Side-chain swaps in a minibinder against a Flavobacterium frigoris sensor protein

The target was a putative two-component system sensor protein from Flavobacterium frigoris, possibly a single domain of it.

Target sequence: MRYILYETDNKTVFLGKEINYIKNYIELQKLRLNNIENIFINIHGETRNKYMEPLLLISFIENAFKYGTDYKGVAYVKIKITITDAILDF

Starting binder sequence: HNPNTIPVTVRLRILIPSAGVILELEAPMNVPREEFREFIRDTKRNIRVHGRRLGFSDSQIERLKSIAERDLSRSPSVVLDFDEIRREN

Structure prediction before any mutation:
């Protein structure tokens, strides 16, 4: 969240930075939860030389944990992020 | 399943050609009934904020917001396809 406040003039950010922020957020959530057996995270692909809209992914992932955790602290979260080297025209 | 919650599945699919990224998010959620209206408002706000940053027109953003609200009102599953909306131009 904070890194956006320091980069507000940028239309895009390095994809690796966004992905790393997401990974760190997920690990922090795992430390705070009572049961993580139903958390499934699948991030595939390389981030090198790729840029994307800041905070797009994390805003939805934060909602997934907010609403995917029950009152007993059991999380049911499934996240898949696919990073491809080519644009497929099918 | 807690009967005081509304089960919602959010499926998000965005293609970002400049980055070569396909963003697919599937997030099963249990939204407390008393927070469901706020959840709808937050979803619409996120669509507006990110849609503008992705270069969507105001009319396209309103269509995405309407699709999200309709789906949440009729079904516990929301599918936001930013690529489909972009291609309609």
């Amino acid at each position: 969240m904070r890194y956006i406040l320091y980069e507000t003039d940028n239309k895009t950010v390095f994809l690796g930075k966004e992905i790393n922020y997401i990974k760190n957020y997920i690990e922090l959530q795992k430390l705070r939860l009572n049961n993580i057996e139903n958390i499934f995270i699948n991030i595939h692909g390389e981030t090198r030389n790729k840029y994307m809209e800041p905070l797009l992914l994390i805003s939805f992932i934060e909602n997934a944990f907010k609403y995917g955790t029950d009152y007993k602290g059991v999380a049911y979260v499934k996240i898949k992020i696919t990073i491809t080297d080519a644009i497929l025209d099918f | 399943h807690n009967p005081n919650t509304i089960p919602v599945t959010v499926r998000l699919r965005i293609l970002i050609p400049s980055a070569g990224v396909i963003l697919e998010l599937e997030a099963p959620m249990n939204v407390p009934r008393e927070e469901f209206r706020e959840f709808i408002r937050d979803t619409k706000r996120n669509i507006r904020v990110h849609g503008r940053r992705l270069g969507f027109s105001d009319s396209q953003i309103e269509r995405l917001k309407s699709i999200a609200e309709r789906d949440l009102s009729r079904s516990p599953s929301v599918v936001l396809d930013f690529d489909e909306i972009r291609r309609e131009n």

All structures and binding effects described here were predicted by computation, and none was measured.

The first step, N46->D in the binder's first helix, left the modelled interaction about as strong as at the start. N46 had only grazed target N63, whereas D46 hydrogen-bonded to it. The binder also shifted, trading backbone bonds to target T82 and T84 for one to A86, which may have offset any gain. The swap was not kept.

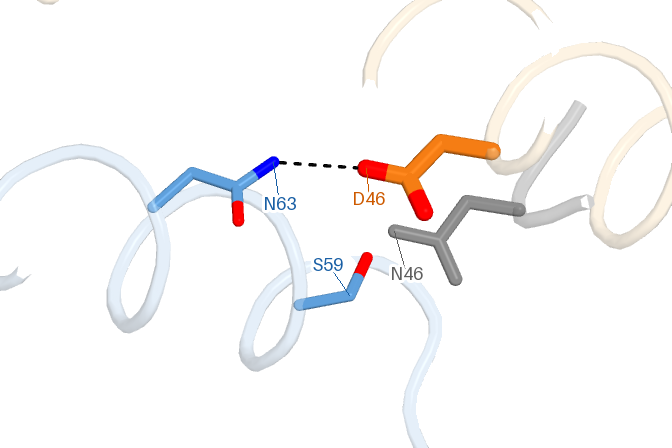
N46->D near target S59 and N63, with the old side chain in gray, the new one in orange and target residues in blue. In every panel, a dashed line is a polar contact in that particular model; the description keeps to bonds found in a majority of the models.

E24->P, in the binder's second strand, gave a poorer predicted binder than the start. E24 had made little contact with target K80, yet the variant could not be placed reliably. Proline lacks a backbone NH and fits strands badly, so it probably disturbed the stretch that paired with the target.

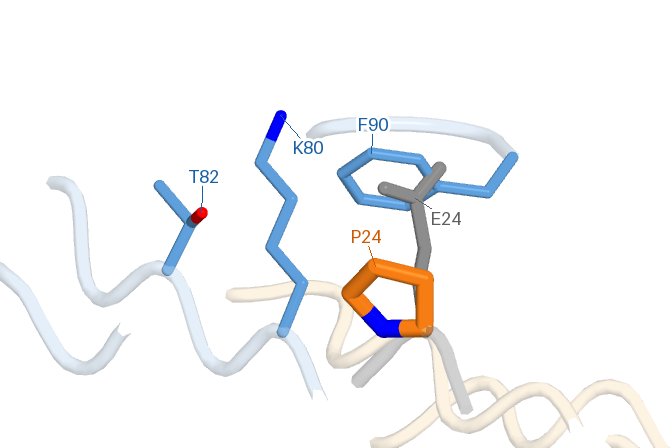
E24->P with target K80, T82 and F90.

V21->I/I22->L/L25->K scored below the starting design, with an uncertain pose. Binder V21 had rested against target L15, I22 had made a backbone bond to target T82, and L25 had nestled among target F60, I61 and I79. A charged lysine in that nonpolar site was the likeliest cause, although it was not tested alone.

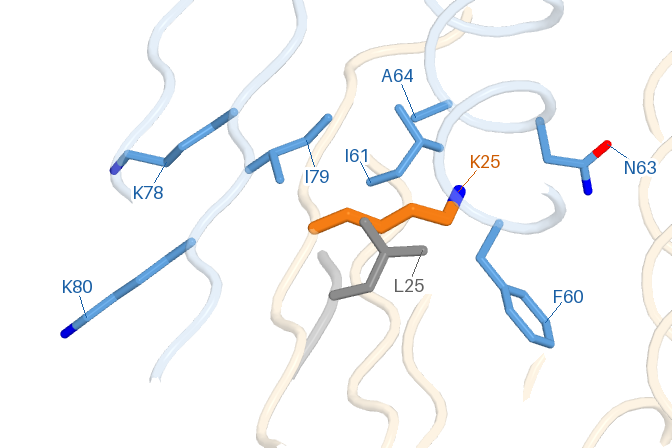
L25->K with target F60, I61, I79 and nearby residues.

With S18->G/I22->T/N30->P, the modelled interaction got stronger. Binder loop residue 18, previously without a stable contact, formed a backbone bond to target A86, perhaps aided by glycine's flexibility. T22, well suited to a strand, kept the backbone bond to target T82, while P30 lost the one N30 had made to target Y67. The pose moved, and no single swap could be credited. All three were carried forward in the best design so far.

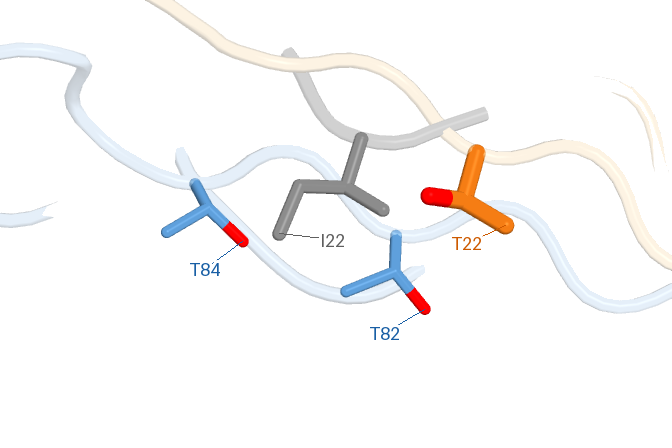
I22->T with target T82 and T84.

L12->Q/P17->A/R45->E was expected to be a weaker binder than the best design so far. L12, in the binder's first strand, had covered target L56 and F60, but the polar glutamine only brushed F60. Binder positions 17 and 45 had little or no target contact before or after. Lost nonpolar cover was a plausible cause, though the G18 bond to target A86 also disappeared.

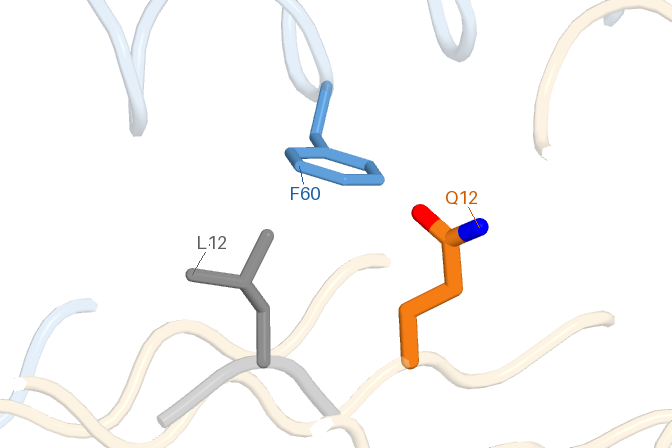
L12->Q beside target F60, with the old binder laid onto the new pose.

V21->A scored far below the best design so far. The binder's valine had leaned against target L57, and with alanine no dependable pose emerged. The smaller side chain probably left a nonpolar gap and gave the strand less support.

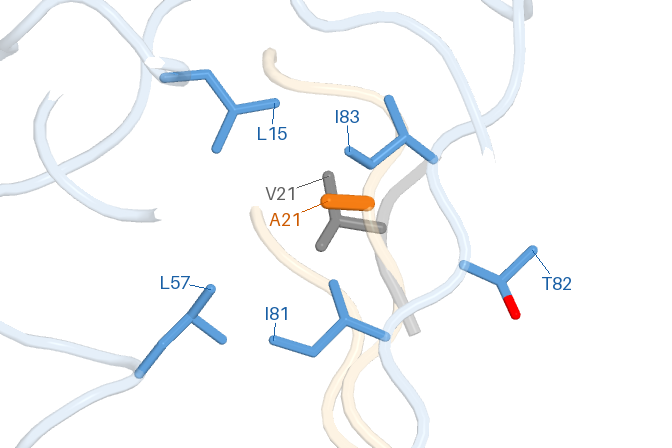
V21->A with target L15, L57, I81 and I83.

G20->S made no clear difference to predicted binding and was not retained. Both residues bonded to target T84 through the binder's backbone, a contact that evidently did not require glycine.

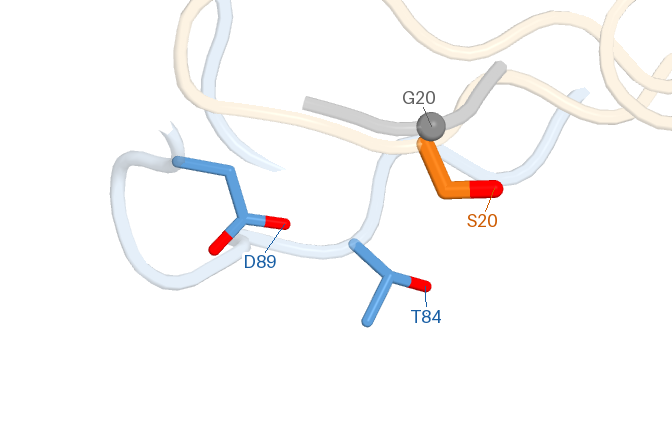
G20->S with target T84 and D89.

After F39->L, the design scored about level with the best design so far, and F39 stayed. This binder helix residue had touched target N63 and Y67. Leucine kept the Y67 contact and added a hydrogen bond involving the backbone, while binder D42 and T43 lost their contacts with Y67 and N63, respectively. The aromatic ring appeared dispensable here.

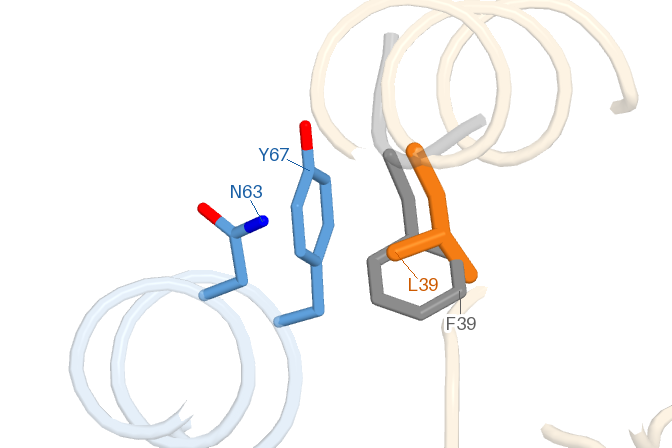
F39->L with target N63 and Y67.

E38->D produced a better predicted binder and was carried forward. Both acidic residues, in the binder's first helix, lay against target Y67 and made a backbone hydrogen bond with it. The only new feature was binder R41 approaching the like-charged target K66, so the contacts did not explain the gain.

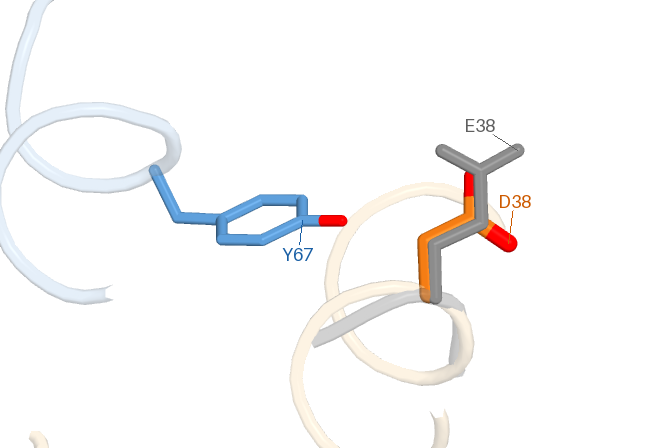
E38->D beside target Y67.

G18->Q/V21->I/E35->V made the modelled interaction much weaker. Binder I21 reached target L15 and M52 as well as L57, and V35 lay more closely against target Y67 than E35 had. However, Q18 lost the backbone bond to target A86, and binder L80 left target F60. These losses may have outweighed the added nonpolar contact, but the swaps were not separated.

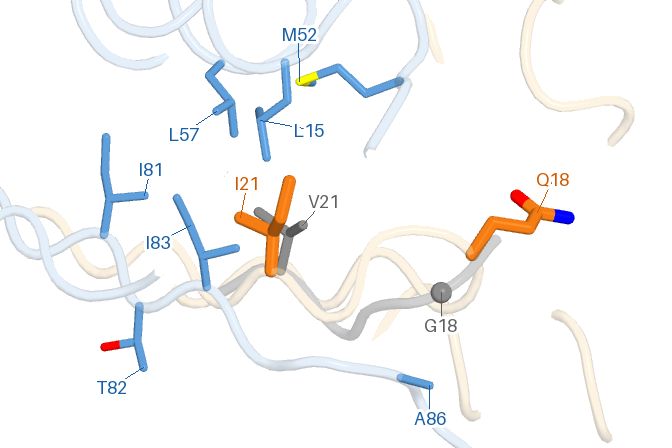
V21->I and G18->Q with target L15, M52, L57 and A86.

E35->G scored below the best design so far. Old and new residues both only skimmed target Y67, so the contacts offered no explanation. Glycine may have loosened the binder's first helix.

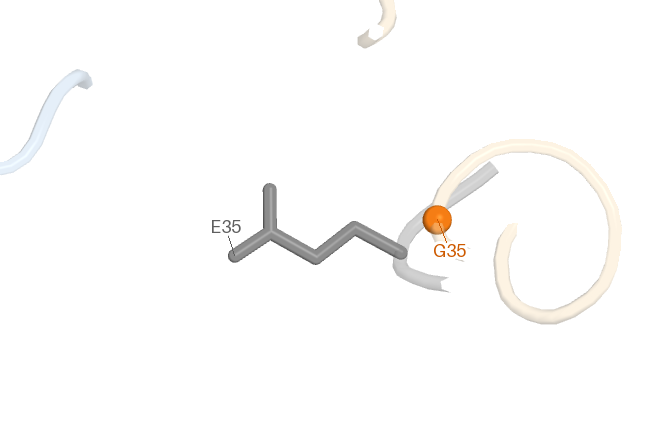
E35->G, with no target residue close enough to be drawn.

L23->R was expected to be a much weaker binder, and its position on the target was uncertain. L23, in the binder's second strand, had sat among target L57, I61 and I81. That nonpolar pocket was probably unable to accommodate a long, charged side chain.

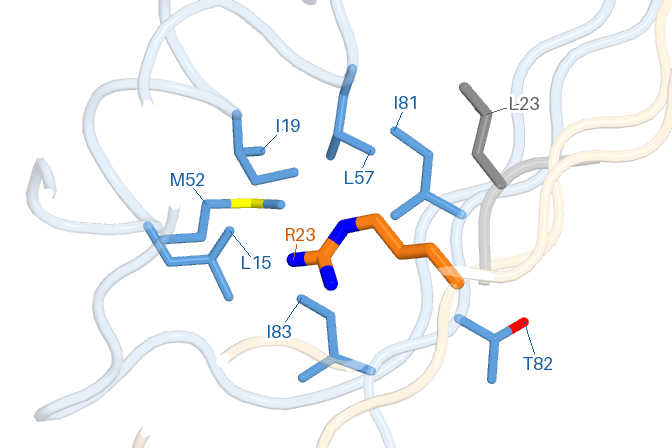
L23->R near target L57, I81 and I83, with the variant laid onto the earlier design's pose.

P28->I strengthened the modelled interaction and joined the best design so far. Binder P28 had touched target Y76, whereas I28 lay against target K78 and bonded to its backbone. The strand pairing slid by two residues, with binder G20 moving from target T84 to A86 and binder T22 from T82 to T84. Restoring a backbone NH with a strand-favoring residue plausibly extended the pairing.

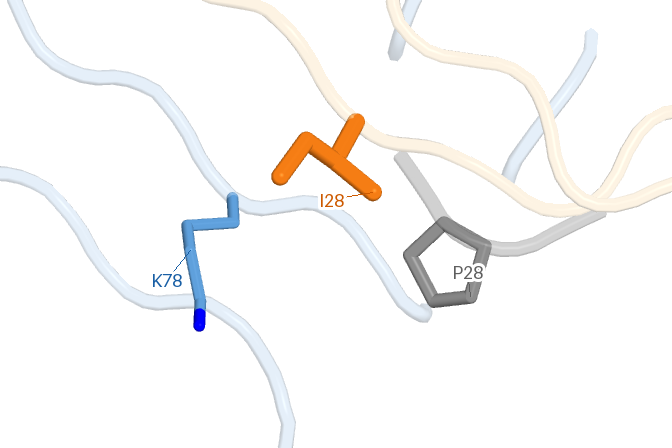
P28->I beside target K78, with the old binder laid onto the new pose.

L23->M/E35->R/F39->I gave a poorer predicted binder than the best design so far. Binder M23 kept the leucine's contacts with target L15, M52, L57 and I83. R35 and I39 both remained against target Y67, but R35 brought positive charge near target K66, and I39 lacked the backbone hydrogen bond F39 now made with Y67. Either helix swap could have contributed.

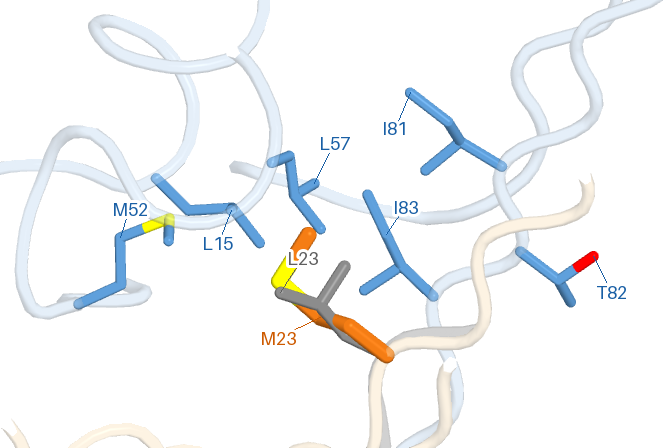
L23->M with target L15, M52, L57 and I83.

L15->R, in the binder's first strand, left predicted binding essentially unchanged and was not adopted. Each side chain made only glancing contact with target A86, suggesting that this peripheral position tolerated charge.

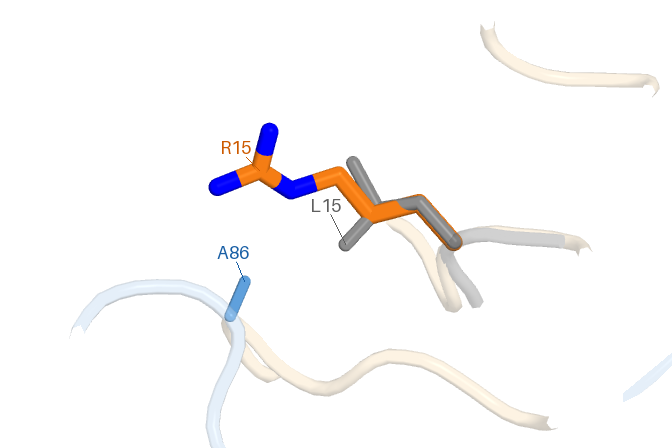
Binder L15->R near target A86.

With G20->S/L25->I/N46->D, the modelled interaction got weaker. The pairing slipped back, returning binder residue 20 to target T84 and T22 to T82. Binder I25 kept target F60 and I61 and gained A64, but lost L57 and I81. Binder D46 hydrogen-bonded to target N63 instead of the backbone of S59. The slip may have undone the previous gain, though no one swap could be blamed.

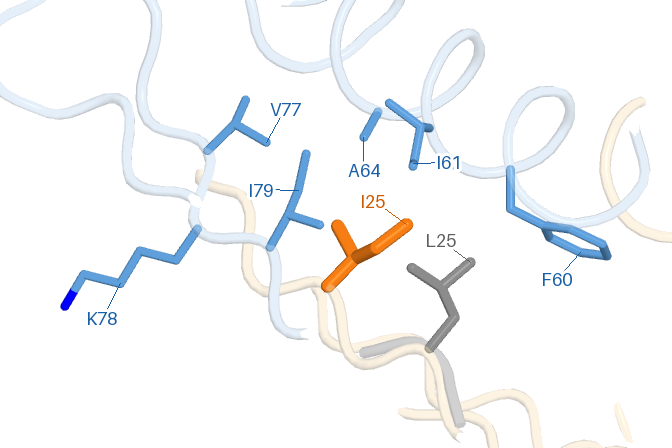
L25->I with target F60, I61 and A64, the old binder laid onto the new pose.

L25->I/F39->Y/L54->M scored well below the best design so far. This time binder I25 kept target L57 and I81 but lost F60 and I61, hinting that isoleucine could not span the site as leucine did. Binder Y39 lost the backbone hydrogen bond with target Y67, and M54 touched target L56 in addition to E53. The binder's helix also gave up contacts with target S59 and L55, so the cause may have been shared.

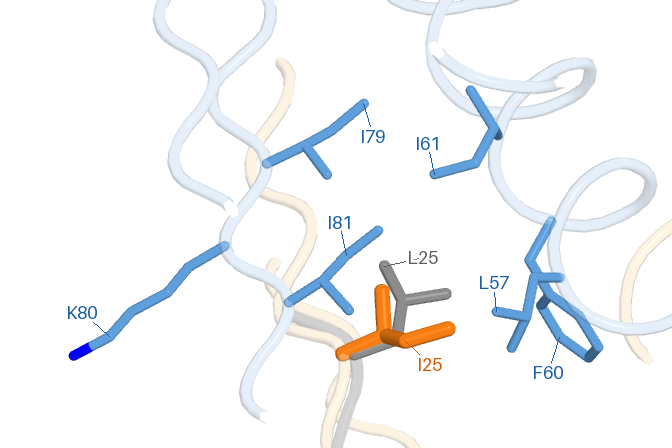
L25->I with target L57, F60, I61 and I81.

N46->D, made alone on the best design so far, was expected to be a weaker binder. Binder N46 now lay against target S59 and F60 and hydrogen-bonded to the S59 backbone. D46 held no lasting contact, and the pose shifted, breaking the G20 bond to target A86. Aspartate's side chain cannot donate a hydrogen bond, which may explain why a swap that was neutral at the start became costly once N46 was engaged.

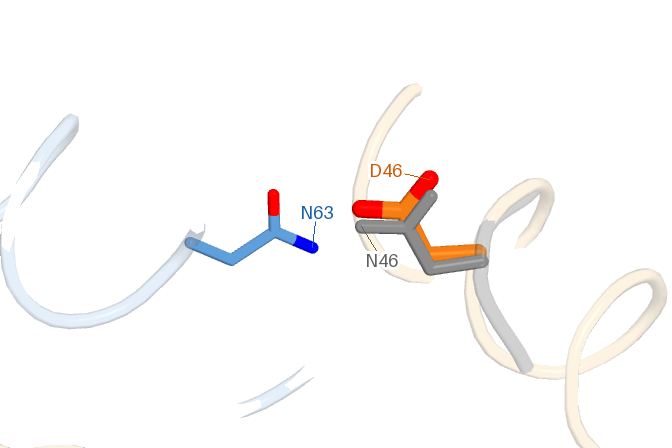
N46->D near target N63, with the old binder laid onto the new pose.

The best design overall carried S18->G/I22->T/P28->I/N30->P/E38->D. It scored far above the start, and its interface was predicted with confidence.

Final binder sequence: HNPNTIPVTVRLRILIPGAGVTLELEAIMPVPREEFRDFIRDTKRNIRVHGRRLGFSDSQIERLKSIAERDLSRSPSVVLDFDEIRREN

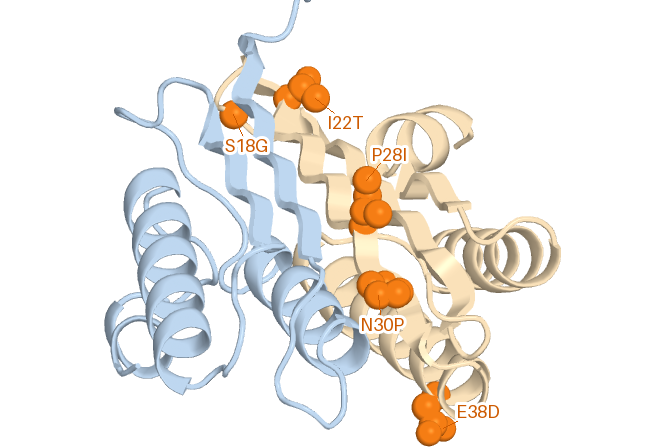
The final complex, with the target in pale blue, the binder in pale orange and side chains that differ from the start as orange spheres.

The predictions favored a binder strand paired along the target's strand, with binder positions 20, 22, 24, 26 and 28 bonding to the backbones of target A86, T84, T82, K80 and K78. Proline was disfavored at 24 and 28, although the best design carried it at 30. The intervening side chains were best kept nonpolar: valine at 21 against target I83 and K50, leucine at 23 against L15, M52, L57 and I83, and leucine at 25 against L57, F60, I61 and I81. Alanine at 21 and arginine at 23 were heavily penalized, and every variant replacing L25 scored lower, though always alongside other swaps. Binder L12 and L80 added nonpolar cover over target F60.

On the binder's first helix, the predictions favored E35, D38 and phenylalanine or leucine at 39 around target Y67, with the hydrogen-bond donors N46 and H50 near target S59. Binder D42 and R53 formed salt bridges with target K66 and E53, although neither was varied. The models argued against charge in the nonpolar pockets, glycine at 35, aspartate at 46 in the final pose and, more tentatively, extra positive charge near target K66.